Biochemist: The target is domain-binding glutamic acid-rich 3 from octopus, possibly one domain of it. Its sequence is: MPVILYSTSVSGCRATKKKIESIKTVLNSKNIEFTEIDISKDVEDKNKMRSLCGNEAALPPQLFNEEEYLGDYDLFYEAVEAQDVKKFLKLE

The binder is a nanobody, and its parent sequence at the outset is: QVQLVETGGGLVQPGGSLRLSCTASGFTVSEYNMTWYRQAPGKQRELVAVILSYGDRANYTDSVRGRFTISRDNTKNMVYLQMNSLKPEDTAVYYCNVQRYGSWGQGTQVTVSS

A model of the two together, with the target as the first chain:
């Protein structure tokens, strides 16, 4: 499953939780399989996410196809509005 | 095979502008996400900008947003980074990269100094 969602289960921010759940809802509704990596469970996963984004302050959610950075929630939402999610995810 | 050659670096005063170019061979730039990274002395390489194959959408690290613009020219198989309002903190070696292949060029030095 090449689609990877970096998330967190430990956040005081409702907006972050809503963004993560929104992405998962869309992926599930389109039958797109994905791996979820919860950065709160392993600091090395947080470091890898930030290194691949090239931003030491990057926060979840972040979307990847394997190690290729695709974008954050805002860019994913633009793809949703354009009805272009599979192309955005490099599945087409 | 896959090659990336960065050009356009130089010495510039604060507030100045430079345009970096990346010439790609061995693949078609429009089919892949293309990125600019930079590495300052003693620091880790960091992502500066990405232009996604999806819709030519671009994203930038916060420190350059509004000052830098990534673009590509598919007819020349080239990627550009327009850098405006340069600051001393932008001093680094800049690298073009295609993440799928993990390929890097030699980079081009940008120095912002009075």
């Amino acid at each position: 499953m090449p689609v990877i969602l970096y998330s967190t289960s430990v956040s005081g921010c409702r907006a972050t939780k809503k963004k993560i759940e929104s992405i998962k809802t869309v992926l599930n509704s389109k039958n797109i399989e994905f791996t979820e990596i919860d950065i709160s469970k392993d600091v090395e996963d947080k470091n890898k996410m930030r290194s691949l984004c090239g931003n030491e302050a990057a926060l979840p959610p972040q979307l990847f196809n394997e190690e290729e950075y695709l974008g954050d929630y805002d860019l994913f939402y633009e793809a949703v509005e354009a009805q272009d999610v599979k192309k955005f995810l490099k599945l087409e | 095979q896959v090659q990336l050659v960065e050009t356009g670096g130089g010495l510039v005063q604060p507030g100045g502008s430079l345009r970096l170019s990346c010439t790609a061979s061995g693949f078609t730039v429009s089919e892949y996400n293309m990125t600019w990274y930079r590495q300052a002395p003693g620091k880790q390489r960091e992502l500066v900008a990405v232009i996604l194959s999806y819709g030519d959408r671009a994203n930038y690290t916060d420190s350059v947003r509004g000052r830098f613009t990534i673009s590509r020219d598919n007819t020349k198989n080239m990627v550009y980074l327009q850098m405006n309002s340069l600051k001393p903190e932008d001093t680094a070696v800049y690298y073009c990269n295609v993440q799928r292949y993990g390929s890097w060029g030699q980079g081009t030095q940008v120095t912002v100094s009075s």

How does it sit?

Structural biologist: Numbering runs sequentially along each chain. In CDR1, the binder's N33 rests on the target's E68 and hydrogen-bonds to the backbone of Y69. CDR2 does most of the rest: S53 hydrogen-bonds to K90, Y54 lies against A79 and F88 with a hydrogen bond to D84, and R57 touches L75 and forms a salt bridge with E78. Framework residue L47 sits on G54. All of this is computed, not measured: the structures are models, and each change in binding reflects how a structure prediction model rates that mutant's interface. Whether any of these nanobodies really binds is unknown. A mutant becomes the parent only if it is predicted to be better.

Biochemist: True or false: relative to the parent sequence, A58T in CDR2 with Y101G in CDR3 would favor binding to the target.

Structural biologist: False; the pair is predicted to disfavor binding, so the parent stays. Neither A58 nor Y101 has a steady contact with the target, and the model finds no placement of the mutant it trusts. The contacts don't explain the loss.

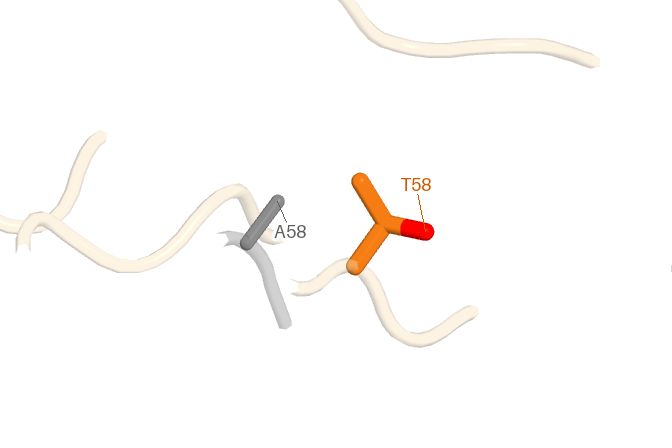
The A58T swap, with the old side chain in gray and the new one in orange; no target residue is close enough to be drawn. Each close-up shows one of several predicted models, with close polar atoms joined by dashes; a bond that most other predictions lack is treated as absent in the text.

Biochemist: Could Y32I plus N33Y, both in CDR1, cost the binder some of its grip on the target?

Structural biologist: Yes, the predicted grip loosens, and the parent is kept. Y32 only grazes the target's K90, but N33 touches E68 and bonds to Y69's backbone. The mutant has no reliable pose, so its new contacts can't be read. Tyrosine is much bulkier than asparagine, which may not suit N33's place.

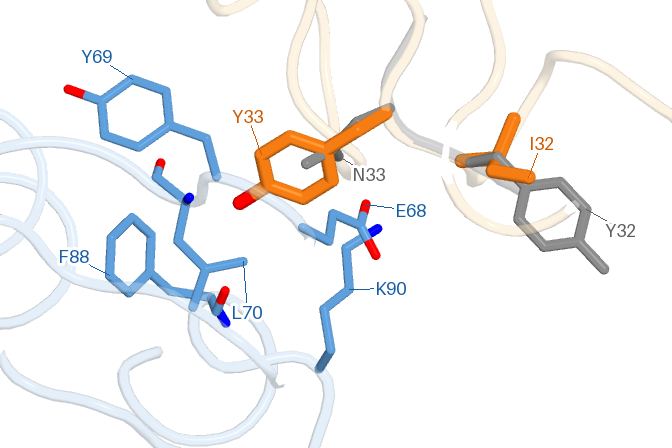
The Y32I and N33Y swaps, with the mutant laid onto the earlier pose, near target residues E68, Y69 and K90.

Biochemist: Is the L52F, S53G mutant a stronger binder than the parent sequence? Both swaps are in CDR2.

Structural biologist: No, it is predicted to be weaker, and it isn't carried forward. The binder's L52 makes light contact with the target's Y69, L70 and L75, while S53 bonds to K90. The model can't place the mutant with confidence. Glycine has no side chain to offer K90, which may contribute, but F52 came along too, so the blame can't be divided.

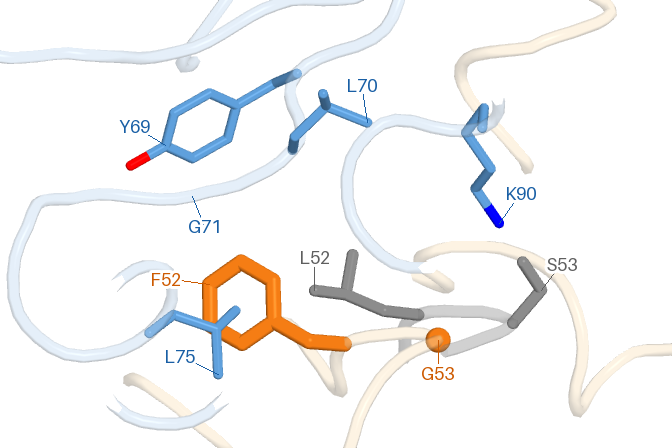
The L52F and S53G swaps, near target residues Y69, L70, L75 and K90.

Biochemist: Summarise the binding consequence of the mutant with N33E in CDR1 and Y54R in CDR2.

Structural biologist: Reduced binding, by prediction; the parent is unchanged. N33 gives up its place on E68 and its bond to Y69's backbone, and Y54 its contacts with A79, F88 and D84. No dependable pose replaces them. N33E brings a negative charge towards the target's own E68, so repulsion is a plausible part of the trouble.

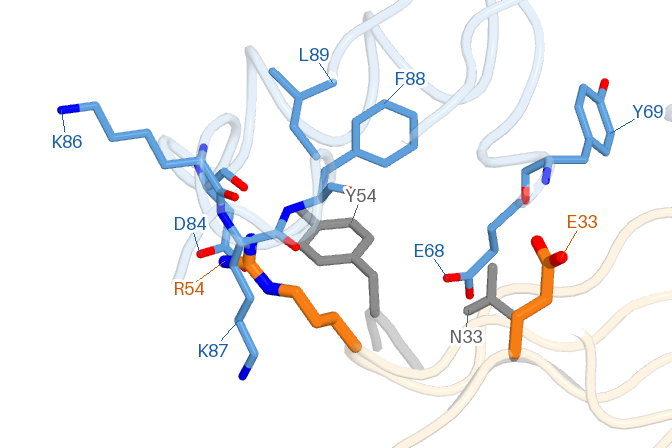
The N33E and Y54R swaps, with the mutant laid onto the earlier pose, near target residues E68, Y69, D84 and F88.

Biochemist: Should I expect R57N with N59T, both in CDR2, to leave binding to the target intact, or change it?

Structural biologist: Change it, for the worse, according to the model, so the parent holds. R57 touches the target's L75 and pairs its positive charge with E78; N59 merely brushes Y69. The mutant's pose is uncertain. Asparagine is uncharged and can't form that salt bridge, a likely reason for the loss, though N59T isn't tested apart from it.

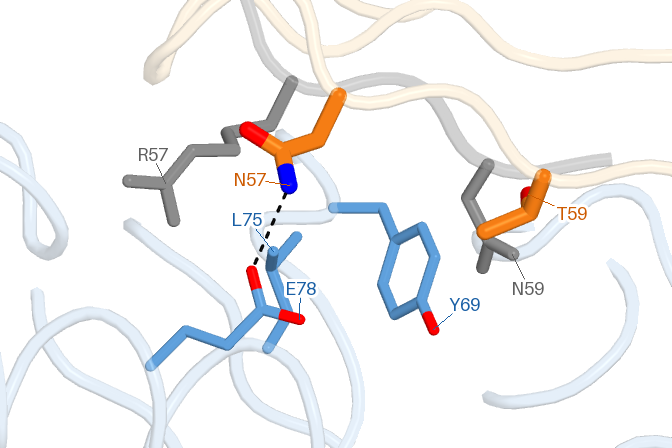
The R57N and N59T swaps, near target residues Y69, L75 and E78.

Biochemist: True or false: relative to the parent sequence, S53D in CDR2 with Q99K in CDR3 would favor binding to the target.

Structural biologist: False; it is predicted to disfavor binding, and the parent remains. S53 bonds to K90, and Q99 lies loosely near the target's L52, E67, E68 and Y69. On charge alone, both swaps look reasonable: an acid towards K90, a lysine towards two glutamates. Yet the model can't settle on a pose, and the contacts don't say why.

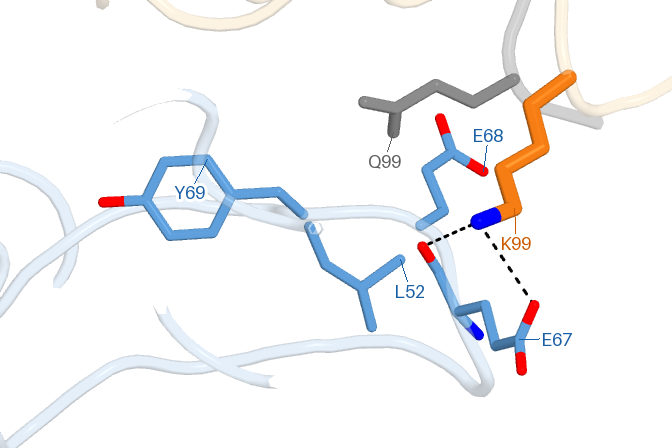
The Q99K swap, near target residues L52, E67, E68 and Y69.

Biochemist: Could E31D in CDR1 plus Y54Q in CDR2 cost the binder some of its grip on the target?

Structural biologist: Yes, the modelled grip loosens, and neither swap is kept. E31 hardly meets K90, and aspartate keeps its charge. Y54 has more at stake: A79, F88 and the hydrogen bond to D84. Glutamine is polar but has no aromatic ring to set against F88, which may matter here. The mutant gets no trustworthy pose.

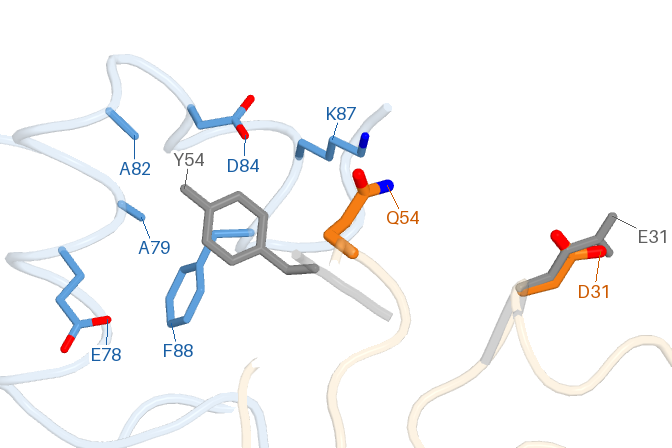
The E31D and Y54Q swaps, with the mutant laid onto the earlier pose, near target residues A79, D84 and F88.

Biochemist: Is the triple mutant L52Q, S53H, Y54R, all in CDR2, a stronger binder than the parent sequence?

Structural biologist: No, weaker, the prediction says, so the parent stands. Three neighbors change at once: L52 with its light touch on Y69, L70 and L75, S53 with its bond to K90, and Y54 with its hold on A79, F88 and D84. The model offers no firm pose in return. Y54R again removes an aromatic ring, a possible factor, but the three effects can't be separated.

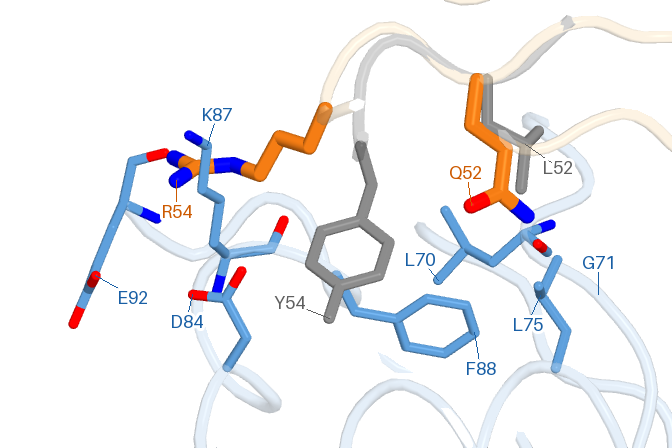
The L52Q and Y54R swaps, with the mutant laid onto the earlier pose, near target residues L70, L75, D84 and F88.

Biochemist: Summarise the binding consequence of the mutant with G55N in CDR2 and Q99H in CDR3.

Structural biologist: Reduced binding is expected, and the parent is retained. G55 has no steady contact with the target, and Q99 has only loose ones, with L52, E67, E68 and Y69. The mutant's placement is unclear, and these contacts are too slight to account for the result.

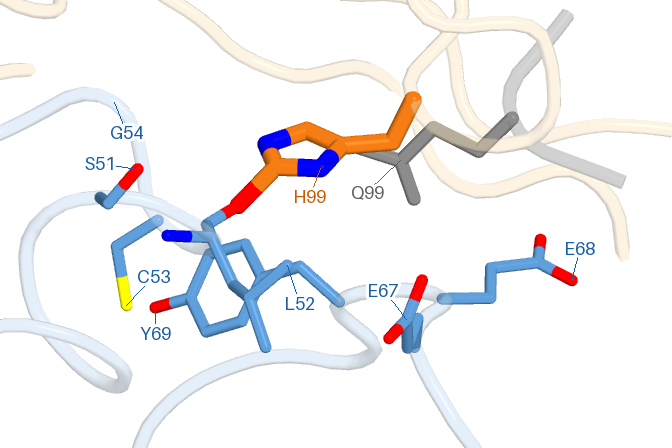
The Q99H swap, near target residues L52, E67, E68 and Y69.

Biochemist: Should I expect E31W in CDR1 with L52Y and S53W in CDR2 to leave binding to the target intact, or change it?

Structural biologist: Change it, for the better, in the model's view. The mutant becomes the parent, carrying W31, Y52 and W53. W31 now lies on the target's K90 and bonds to it through its own backbone. Y52 rests firmly on Y69 and L75. W53 gives up the serine's hydrogen bond but covers K87, F88 and K90. The pose shifts: Y37 bonds to G54's backbone, L47 moves from G54 to the target's N55, and R57 gains contact with D74. The larger aromatic side chains probably cover more of the target, but the three swaps share the credit.

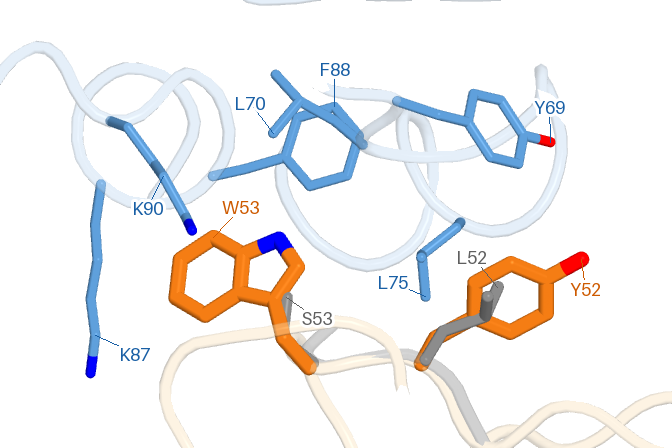
The L52Y and S53W swaps, with the old binder laid onto the new pose, near target residues Y69, L75, K87, F88 and K90.

Biochemist: True or false: relative to the parent sequence, Q99N with R100Y, both in CDR3, would favor binding to the target.

Structural biologist: True, as far as the prediction goes, and N99 and Y100 join the parent. Q99 had touched the target's L52 and bonded to its backbone; N99 bonds to the backbone of C53 instead. Y100 rests on E68, as R100 did, while R57 loses its contact with D74. So a tyrosine can take over from an arginine beside this glutamate, though the contact list alone doesn't explain the gain.

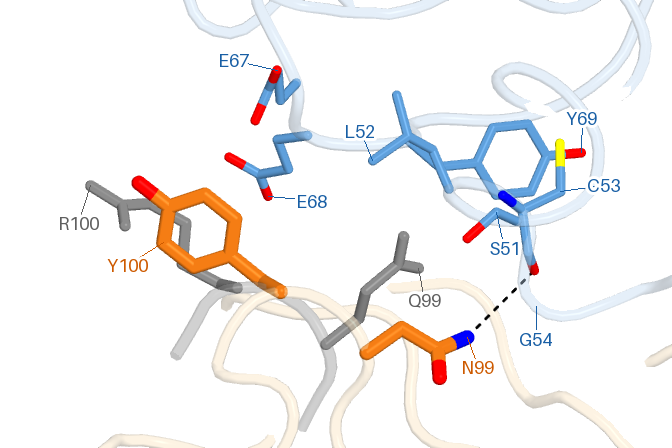
The Q99N and R100Y swaps, near target residues L52, C53, E67 and E68.

Biochemist: Could Y52L in CDR2 plus N99Q and Y100R in CDR3 cost the binder some of its grip on the target? Together they restore the starting residues at those positions.

Structural biologist: Yes, the predicted grip loosens greatly, and the parent keeps Y52, N99 and Y100. Y52 touches Y69, G71 and L75; L52 keeps only Y69. Q99 returns to the backbone of the target's L52, and R100 just skims E66 and E68. Y32 comes off E68, and Y37 loses its bond to G54's backbone. R57 trades L75 for a salt bridge with D72, and L47 regains G54. Leucine has no aromatic ring, which may explain its narrower contact, but three swaps share the loss.

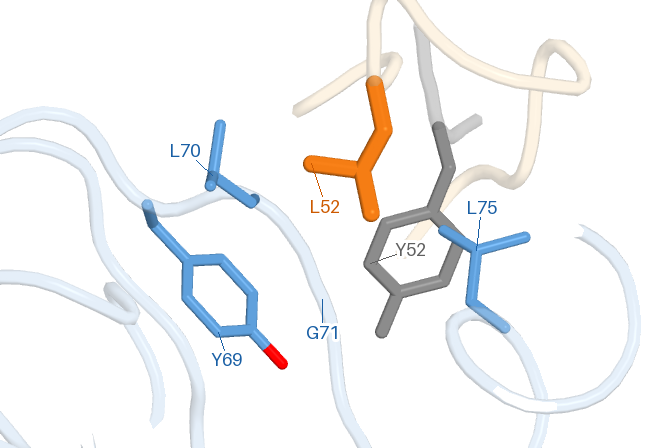
The Y52L swap, near target residues Y69, G71 and L75.

Biochemist: Is the Y52L, N99Q mutant, with Y100 left alone, a stronger binder than the parent sequence?

Structural biologist: No, it is predicted to be far weaker, and the parent is unchanged. L52 again keeps only Y69, and Q99 barely reaches the target's L52 and Y69, losing the bond to C53's backbone. Y32 leaves E68 and Y37 loses G54, although W31 gains contact with K90. A large loss therefore doesn't need Y100R. Whether Y52L or N99Q matters more stays open.

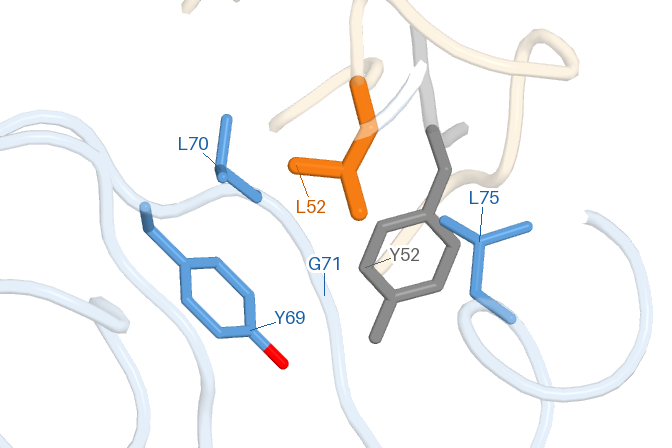
The Y52L swap, without Y100R, near target residues Y69, G71 and L75.

Biochemist: Summarise the binding consequence of the mutant with N33V in CDR1 and W53Y in CDR2.

Structural biologist: Greatly reduced binding, by prediction, so N33 and W53 stay. N33's side chain bonds to Y69's backbone, and W53 covers K87, F88 and K90. The mutant has no pose worth reading. Valine's side chain is nonpolar and can't make that hydrogen bond, a probable part of the loss; W53Y's share is unknown.

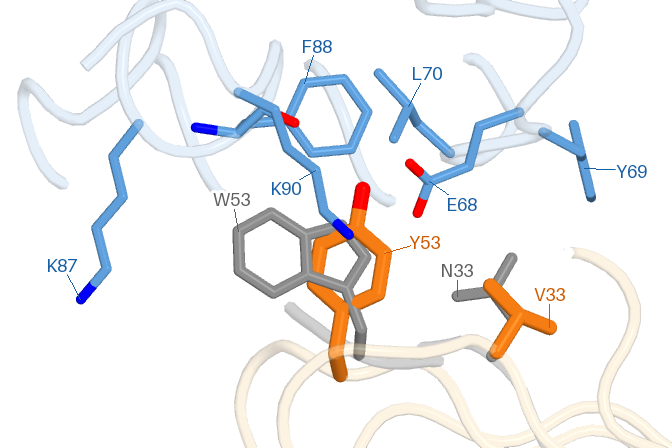
The N33V and W53Y swaps, with the mutant laid onto the earlier pose, near target residues Y69, K87, F88 and K90.

Biochemist: Should I expect Y52S with Y54K, both in CDR2, to leave binding to the target intact, or change it?

Structural biologist: Change it, much for the worse, the model suggests, and both tyrosines are kept. Y52 touches Y69, G71 and L75. Y54 reaches L75, E78, A79, D84 and F88, with a hydrogen bond to D84. The swaps remove two aromatic rings from a partly greasy surface, which fits the loss, and no confident placement emerges.

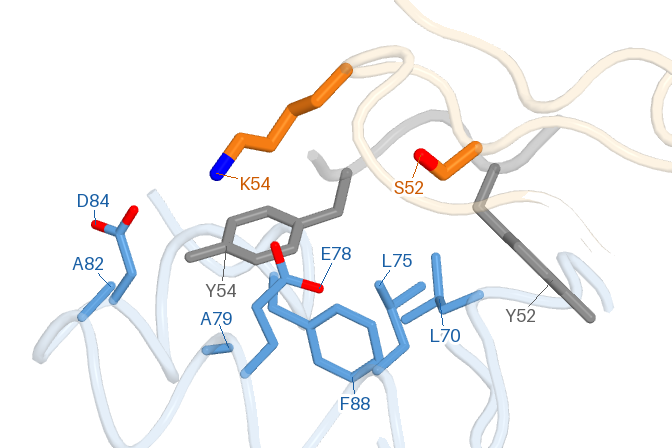
The Y52S and Y54K swaps, with the mutant laid onto the earlier pose, near target residues L75, E78, A79, D84 and F88.

Biochemist: True or false: relative to the parent sequence, T28A in CDR1 with Y101L in CDR3 would favor binding to the target.

Structural biologist: True, by the model's estimate, and A28 and L101 enter the parent. Neither position has a steady contact with the target before or after. The one listed change is at N99, whose bond moves from C53's backbone to that of the target's L52. That doesn't explain the gain, and the two swaps aren't separated.

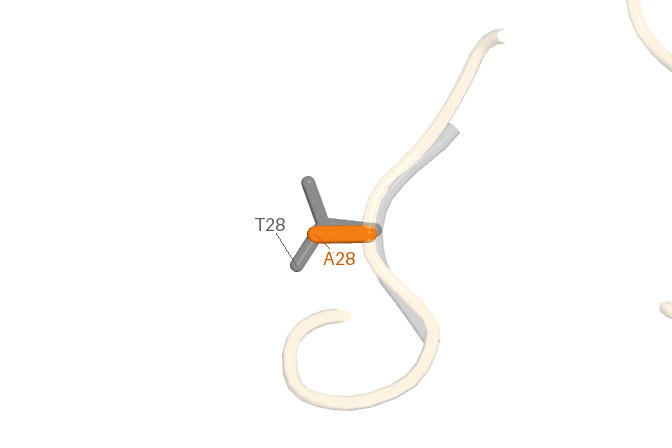
The T28A swap; no target residue is close enough to be drawn.

Biochemist: Could W53M in CDR2 plus N99Y in CDR3 cost the binder some of its grip on the target?

Structural biologist: Yes, a large predicted loss, so W53 and N99 remain. W53 covers K87, F88 and K90, and N99 bonds to the backbone of the target's L52. The mutant's pose can't be trusted. Methionine is greasy but not aromatic, which may leave F88 and the lysines less well covered; N99Y may also contribute.

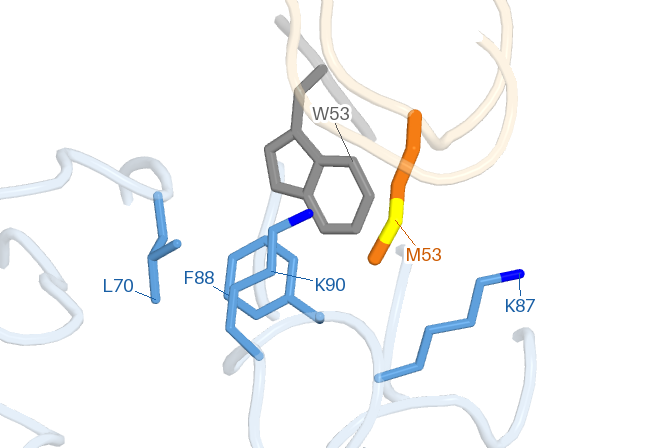
The W53M swap, near target residues K87, F88 and K90.

Biochemist: Is the mutant with Y54A in CDR2 and N99S and Y100R in CDR3 a stronger binder than the parent sequence?

Structural biologist: No, far weaker, on the model's reckoning, and the parent holds. The binder adopts a different pose. Y54 had touched L75, A79, D84 and F88; A54 just grazes L70. S99 and R100 have no steady contact, where N99 had bonded to L52's backbone and Y100 had rested on E67 and E68. Alanine is too small to replace tyrosine's reach, a likely contributor among three swaps.

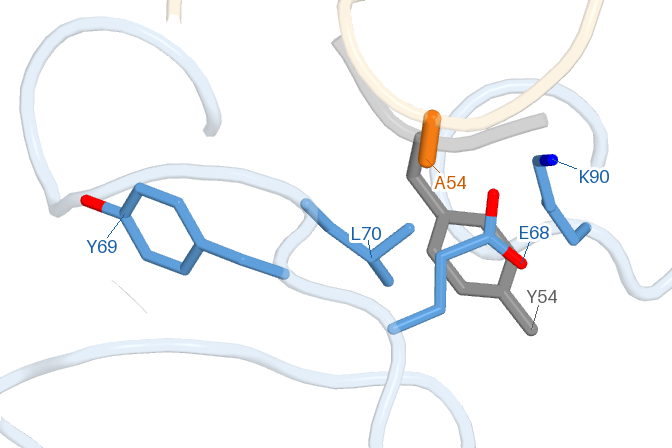
The Y54A swap, with the old binder laid onto the new pose, near target residues E68, Y69, L70 and K90.

Biochemist: Summarise the binding consequence of the mutant with Y52R in CDR2 and Y100H in CDR3.

Structural biologist: Much reduced binding, as predicted, so the parent keeps both tyrosines. Y52 touches Y69, G71 and L75, and Y100 rests on E67 and E68. The model commits to no pose for the mutant. Arginine puts a charge where an aromatic ring had met L75, which may hurt, but Y100H isn't tested separately.

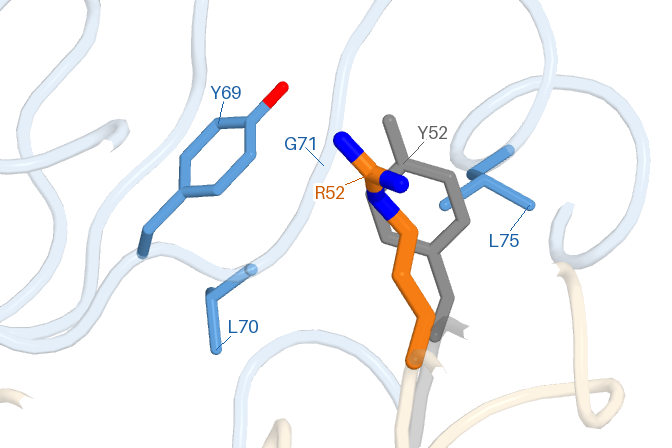
The Y52R swap, near target residues Y69, G71 and L75.

Biochemist: Which sequence is best overall, then?

Structural biologist: The current parent, predicted to be far better than the starting design. It carries T28A, E31W, L52Y, S53W, Q99N, R100Y and Y101L: QVQLVETGGGLVQPGGSLRLSCTASGFAVSWYNMTWYRQAPGKQRELVAVIYWYGDRANYTDSVRGRFTISRDNTKNMVYLQMNSLKPEDTAVYYCNVNYLGSWGQGTQVTVSS

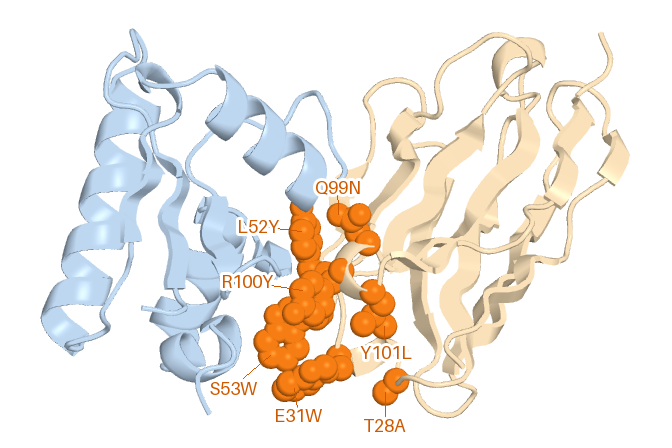
The whole final complex, with the target in pale blue, the binder in pale orange and the side chains that differ from the start as orange spheres.

Biochemist: So what does this target want from a binder?

Structural biologist: The predictions favor an aromatic CDR2. Y52 covers Y69, G71 and L75; W53 covers K87, F88 and K90; Y54 sits among L75, A79 and F88 and bonds to D84. Every replacement tried for Y54 accompanies a loss, whether charged, polar or small. An aromatic residue isn't enough by itself, though: L52F fails alongside S53G, and W53Y alongside N33V.

Around that core, keep N33 for its bond to Y69's backbone, since the bulky, acidic and nonpolar replacements all come with losses. Keep R57 for its salt bridge with E78. W31 adds contact with K90, though it was only tested together with Y52 and W53. In CDR3, N99 looks best as a small polar residue bonding to the target's backbone near L52 and C53, although serine fails there in company. Y100 suits E67 and E68 better than the arginine or histidine mutants suggest, again always in combination.

Avoid trading the CDR2 aromatics for charge, and don't rely on matching charges alone: S53D with Q99K looked sensible and still lost. Finally, treat A28 and L101 as a useful pair without a known reason. Nearly every swap came with others, so these are leanings to test one at a time, not rules.